Interviewer: The target is a universal stress protein from Microbacteriaceae: MTEHTPTDPRRVILVGVEGSRPDTVLQQAGELARDLGCELVCAHVDLGRYTVEENPDGSVHSLPLDPDLPELDEDSFDPKLAAQIERVLAPTGVSWSVRALAGEPARALAHLANTLNARMIIVGTHEASLRRGMREFFRSSVAVHLAHRQNRPVLVIPLSPVTDGGALPWE

The starting nanobody, numbered sequentially along its chain, is: DVQLVESGGGVVQPGGSLRLSCVASGYTISLGSMGWYRQAPGKEREKVAHIYPDGDTYYADSAKGRFTISRDESKNTVYLQMNSLRPEDTAAYYCRARHYSTGEDYWGQGTLVTVSS

Here is the predicted structure of the unmutated complex.
Amino acid sequence: MTEHTPTDPRRVILVGVEGSRPDTVLQQAGELARDLGCELVCAHVDLGRYTVEENPDGSVHSLPLDPDLPELDEDSFDPKLAAQIERVLAPTGVSWSVRALAGEPARALAHLANTLNARMIIVGTHEASLRRGMREFFRSSVAVHLAHRQNRPVLVIPLSPVTDGGALPWE
Amino acid sequence: DVQLVESGGGVVQPGGSLRLSCVASGYTISLGSMGWYRQAPGKEREKVAHIYPDGDTYYADSAKGRFTISRDESKNTVYLQMNSLRPEDTAAYYCRARHYSTGEDYWGQGTLVTVSS
């Protein structure tokens, strides 16, 4: 990737990142984007906020749902999460950037993917929700909700793989 | 326009110290990470130190214990304090800014550090 920012819409991969454990999803997403010659856009959706304005780059200005919380700076991305993203992605050599979003994750990610004309959307999933049952998995999964809302490929990366050999709910 | 201007380079004897400064204009240094890189003649540019918006730092093995990166947001300036300098530290030193929301890197023109007896 050159120092120039590519503007080809089909050369973007969108990844949704959670604030608590971004490393596994980011490492795999970064390697995939690099291997495909794509840039990686890392989006975090803040469930506690709502969108008041969308910027041209697809990031949003948002306000807290709880009116007792202070307003944050416009377009701010959590600096701790951004630093984690850089530390994980720098060794991959992938071109990447961040977007702060708000509201419901599947809706926010689907909208951003459309704005960017992303090639695919990458999300993590917690294996624990799958172990609690098929109905609970479908209710809570961002990936399932994305498949319902849009047509781009969705790649799911496990956030917490089962390591003790526990049975899946249909086994 | 984004400009990064380095200063503080020069000639120093082994064991000496230098403090490099990087003043940013057209760019607020808290919008991403700031770093120092160096390039000796005939070699590839290498990372020396980084400082992240959360205040965390990174140092290359060759710099640990001798160099300290810091920033002053009120002056929009990043520093590299270099102590116990060695001849192998001789290089052009470059300031780098990574803008997180755009993914763009900005580079200064560099300041020369020469360590010789």

Designer: All the structures and binding effects here come from computation, and none from measurement.

Interviewer: The first design is S101D, in the binder's CDR3. S101 hydrogen-bonds through its backbone to the target's R99. What happens?

Designer: It scores far below the start, and the model cannot place it with confidence. A backbone bond alone doesn't explain that. The added negative charge may be unwelcome near the target's D57.

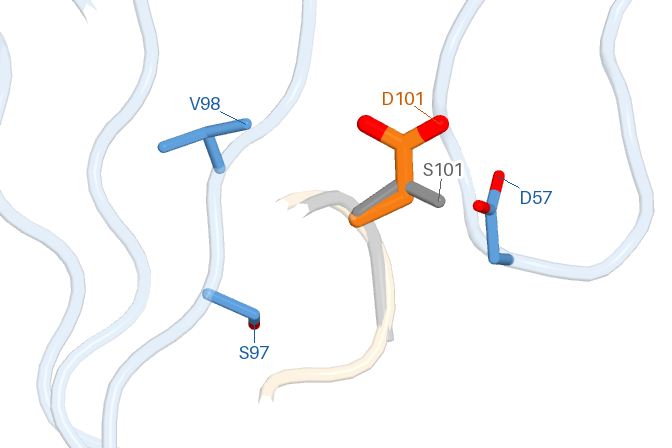
The S101D swap near target D57, S97 and V98, with the old side chain gray, the new one orange and target residues blue. Each close-up shows one of several predicted models, with close polar atoms joined by dashes; the text counts only contacts that most of the models share.

Interviewer: Also in CDR3, the binder's R96 makes a salt bridge with the target's E86. What about R96N?

Designer: That underperforms the start in silico. N96 holds no steady contact with the target, although binder D54 gains a salt bridge to target R87. Asparagine is shorter and neutral, so it probably cannot replace arginine's attraction to E86.

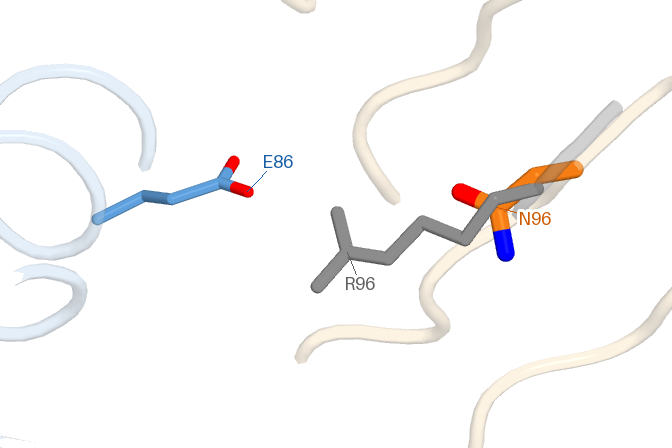
The R96N swap and target E86.

Interviewer: Back at binder S101, with its backbone bond to target R99, how does S101N fare?

Designer: It scores about level with the start, which remains the running best. The backbone bond survives. Asparagine is close to aspartate in size and shape, which suggests that charge was the trouble with S101D.

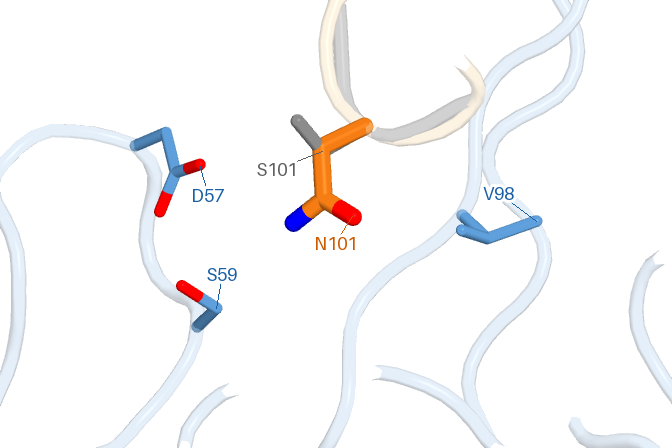
The S101N swap with target D57, S59 and V98.

Interviewer: In CDR2, the binder's Y52 lies against A83, E86 and R87 on a target helix. What does Y52S do?

Designer: By the model, it is far less likely to bind than the start. No reliable pose emerges. Serine is presumably too small to cover the stretch of helix that the ring spans.

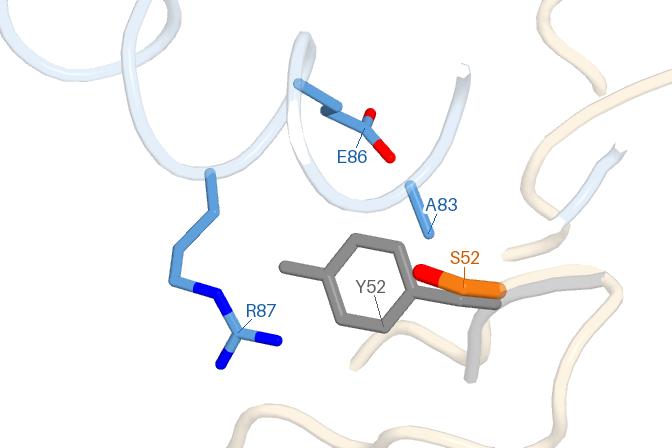
The Y52S swap with target A83, E86 and R87.

Interviewer: Its CDR2 neighbor P53 only grazes the target's P79. And P53A?

Designer: It outperforms the start by a wide margin in silico and becomes the running best. A53 now rests against P79. Binder H50 gains a hydrogen bond to target E86, and binder D54 gains packing on target A83 and a salt bridge to R87, while binder R96 loses its bridge to E86. Removing proline's rigid ring may let the loop settle more closely along the helix.

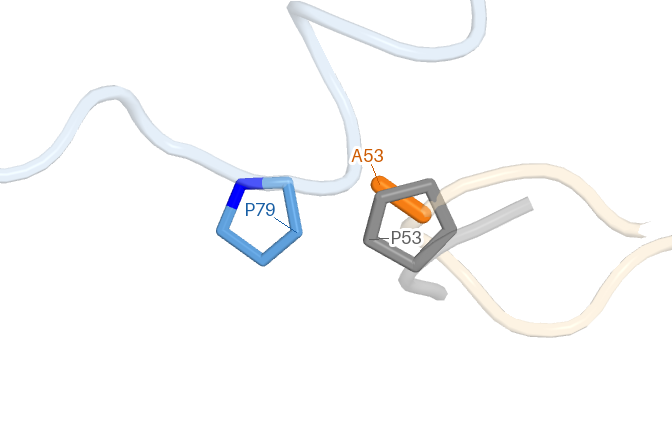
The P53A swap and target P79.

Interviewer: With A53 carried forward, binder Y52 sits against target E86 and R87. What comes of Y52F?

Designer: It is about as likely to bind as the running best, by the model, so tyrosine stays. F52 covers both residues and A83 as well. The ring seems to do the work, with little help from the hydroxyl.

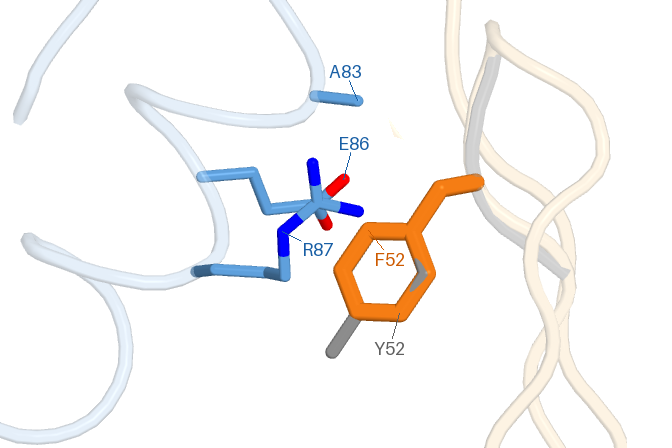
The Y52F swap with target A83, E86 and R87.

Interviewer: Binder G103, in CDR3, brushes W96 and S97 on a target strand. How does G103W do?

Designer: It scores below the running best. W103 hydrogen-bonds to target S95 and presses against S95 and W96, so the contacts don't explain the drop. Perhaps the loop needs glycine's backbone freedom.

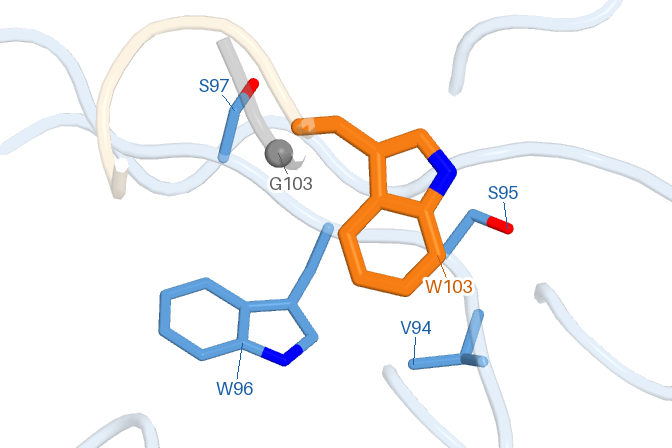
The G103W swap beside target V94, S95, W96 and S97.

Interviewer: Binder D54, in CDR2, touches target K80 and A83 and forms a salt bridge with R87. What about D54L?

Designer: It underperforms the running best badly in silico, and its placement is uncertain. Leucine offers no charge to pair with R87, a likely cost between two basic target residues.

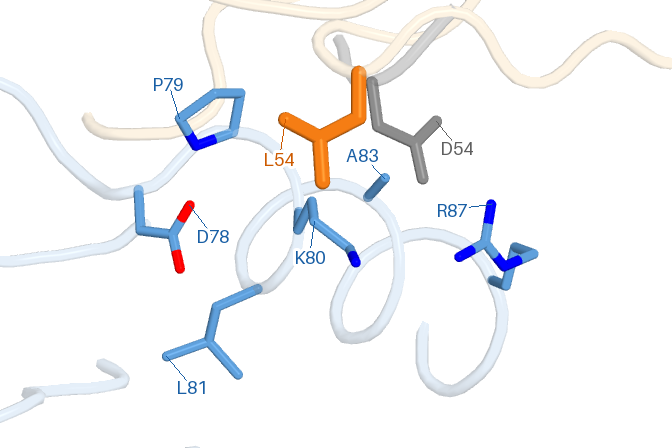
The D54L variant laid onto the earlier design's pose, with target residues including K80, A83 and R87.

Interviewer: Take binder Y52 again, lying against target E86 and R87. What does Y52D give?

Designer: A design far less likely to bind than the running best, by the model, with no dependable pose. Aspartate might in principle pair with R87, but it gives up the ring and brings a negative charge toward E86. Either could hurt.

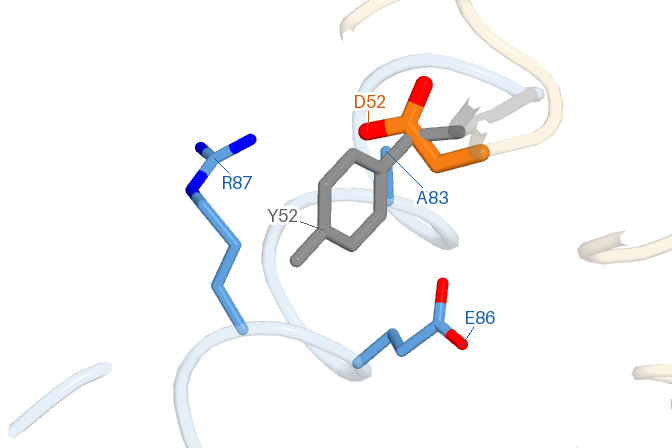
The Y52D swap with target A83, E86 and R87.

Interviewer: Over in CDR1, binder S33 hydrogen-bonds to target E86. How does S33G turn out?

Designer: It scores below the running best. G33 hardly reaches E86. Glycine has no hydroxyl to offer the carboxylate, and the missing bond is the likely cost.

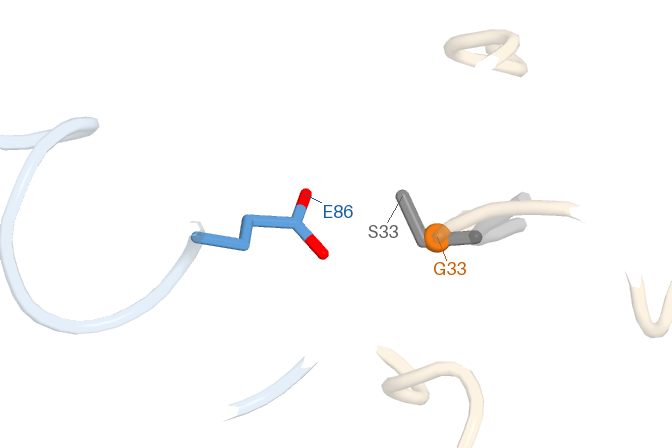
The S33G swap and target E86.

Interviewer: What about D54V, replacing the binder aspartate that touches target K80 and A83 and pairs with R87?

Designer: In silico, it falls far short of the running best. V54 leans on target P79 and K80, but the salt bridge is gone, and binder A53 loses its contact with P79. Hydrophobic packing apparently cannot make up for the charge pair.

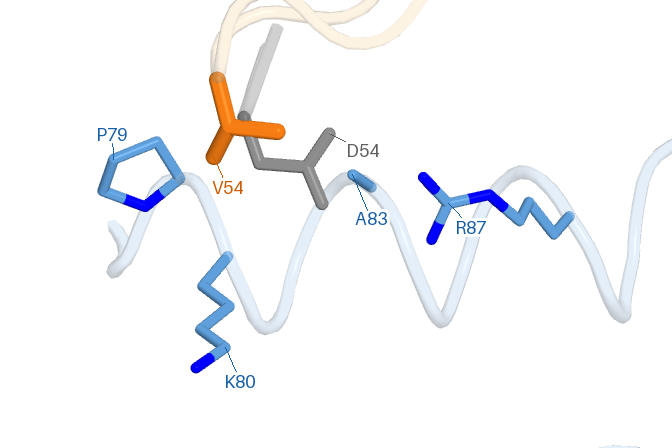
The D54V swap with target P79, K80, A83 and R87.

Interviewer: And D54Y, putting a ring in place of that same aspartate beside target K80, A83 and R87?

Designer: It scores far below the running best, and the model settles on no convincing pose. Leucine, valine and tyrosine differ in size and shape but all lack a negative charge, which points to that charge as the need here.

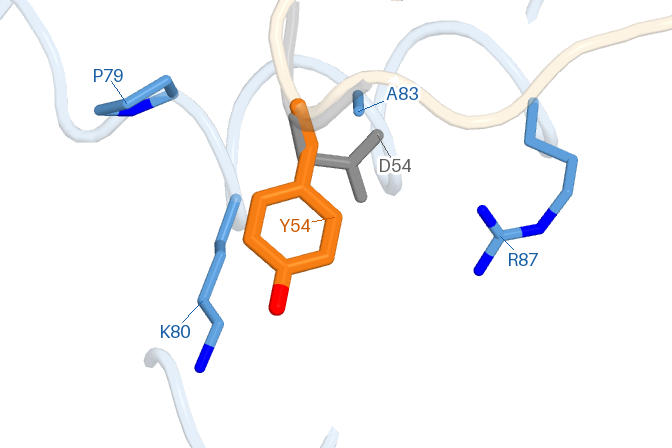
The D54Y swap with target P79, K80, A83 and R87.

Interviewer: Binder G103 has only its faint contact with target W96 and S97. What does G103L do?

Designer: The model makes it less likely to bind than the running best. L103 lies against target E39, S95 and W96, and binder Y100 gains packing on target V98. As with tryptophan, added contact brings no predicted benefit, so a bulky side chain may strain this part of the loop.

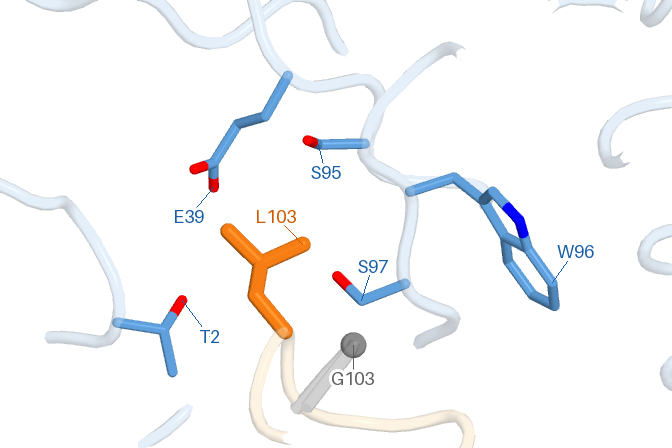
The G103L swap with target residues including E39, S95, W96 and S97.

Interviewer: Binder Y100, in CDR3, nestles against target A82, E86 and W96. It also hydrogen-bonds to E86 and makes a backbone-to-backbone bond with V98. What about Y100V?

Designer: It underperforms the running best in silico. V100 keeps the backbone bond and packs against V98, but loses the other contacts. Valine seems too short to span helix and strand, and it has no hydroxyl for E86. This swap cannot separate those two losses.

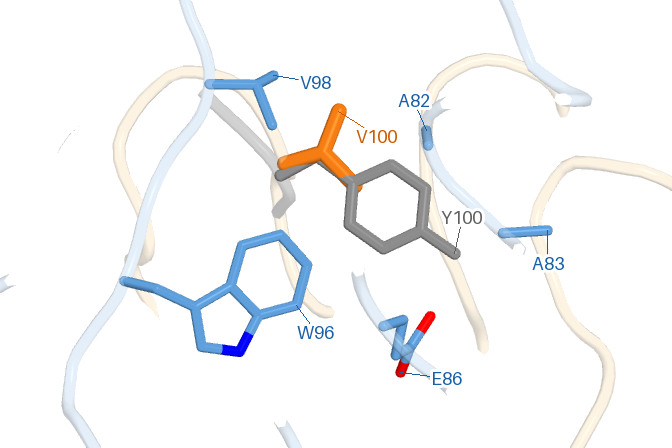
The Y100V swap with target A82, A83, E86, W96 and V98.

Interviewer: How does Y52L fare, where the binder's ring rests on target E86 and R87?

Designer: It scores below the running best, though without the steep drop of serine or aspartate. L52 touches target A83, E86 and R87, and binder Y58 gains a hydrogen bond to R87. Phenylalanine touches the same three residues at no cost, so a flat ring probably fits this surface better than a branched chain.

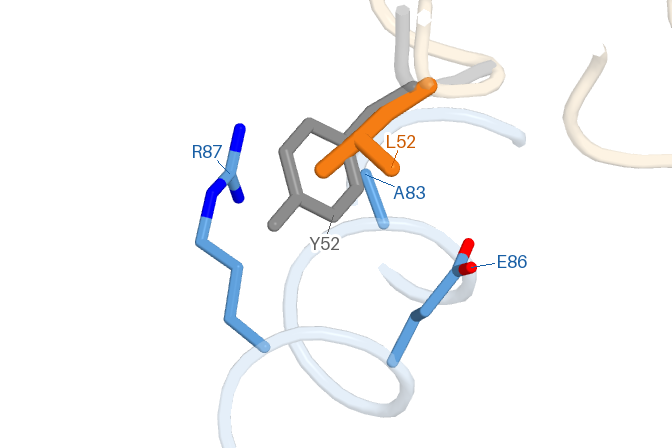
The Y52L swap with target A83, E86 and R87.

Interviewer: Binder T102, in CDR3, just skims target S97. What happens with T102H?

Designer: It performs about the same in silico, and the running best is unchanged. H102 also only skims S97, so this side chain seems to contribute little to the interface.

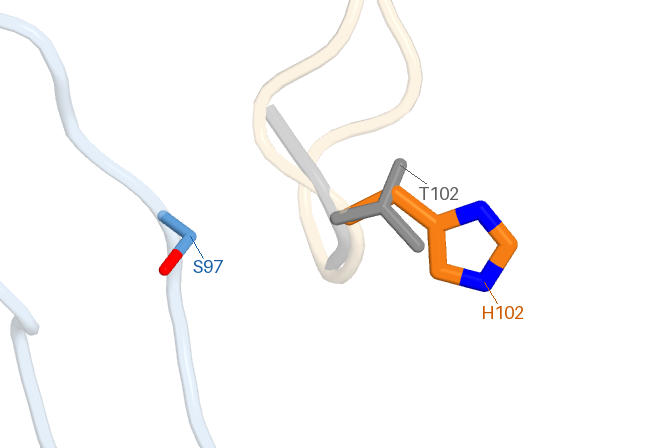
The T102H swap and target S97.

Interviewer: The binder's R98, also in CDR3, lies against the target's W96. And R98F?

Designer: It scores above the running best and takes its place, keeping A53. F98 packs against the same tryptophan. No new partner appears, so the likely gain is in the quality of that contact: a rigid, nonpolar ring may suit the indole better than a flexible, charged chain.

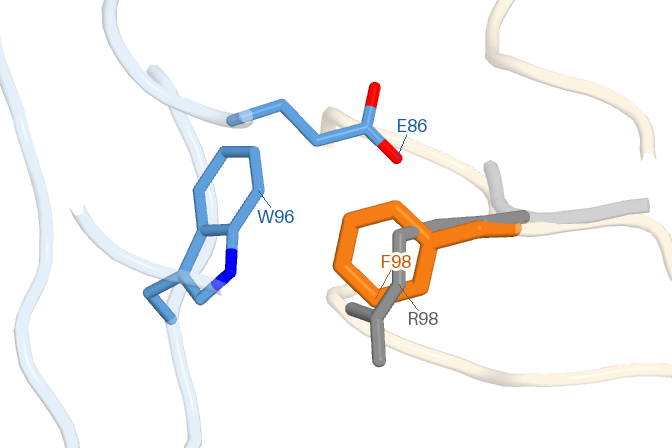
The R98F swap with target E86 and W96.

Interviewer: With A53 and F98 in place, binder Y52 touches target A83, E86 and R87. What does Y52D do on this background?

Designer: By the model, it is far less likely to bind than the running best. The nanobody adopts a different pose, with D52 near the like-charged D46 of the target. That suggests the ring is still needed to hold the original pose, even with F98 present.

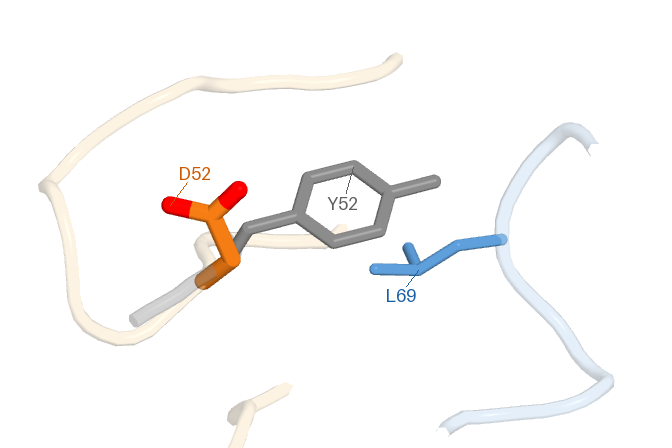
The Y52D swap, with the old binder laid onto the new pose and target L69 drawn.

Interviewer: Which design is best overall?

Designer: The one carrying P53A and R98F. It scores far above the start, and its interface is predicted with confidence. Its sequence is: DVQLVESGGGVVQPGGSLRLSCVASGYTISLGSMGWYRQAPGKEREKVAHIYADGDTYYADSAKGRFTISRDESKNTVYLQMNSLRPEDTAAYYCRAFHYSTGEDYWGQGTLVTVSS

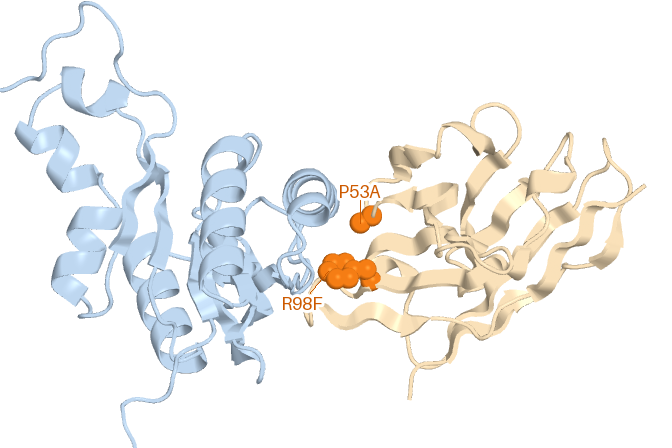
The whole final complex, with the target pale blue, the binder pale orange and the side chains that differ from the start as orange spheres.

Interviewer: What does this target want from a binder?

Designer: The predictions favor a binder that grips both the target helix from P79 to R87 and the strand from W96 to R99.

On the helix, they favor an aromatic ring, tyrosine or phenylalanine, at binder position 52, and alanine over proline at 53, against target P79. Binder 54 should keep its aspartate, which pairs with target R87, as does the untested binder D56. Target E86 attracts hydrogen-bond partners, here binder S33, H50 and Y100. Binder R96 also does better than asparagine in the starting design, though its bridge to E86 is absent from the final one.

Toward the strand, they favor phenylalanine at binder 98 against target W96, and tyrosine at 100 to span strand and helix. Binder 100 and 101 add backbone bonds to target V98 and R99. There is some latitude, since 101 accepts asparagine and 102 accepts histidine.

The changes to avoid, by the model, are losing the ring at binder 52 or 100, removing the charge at 54 or the hydroxyl at 33, placing aspartate at 101, and replacing G103 with a bulky residue, even one that touches more of the target.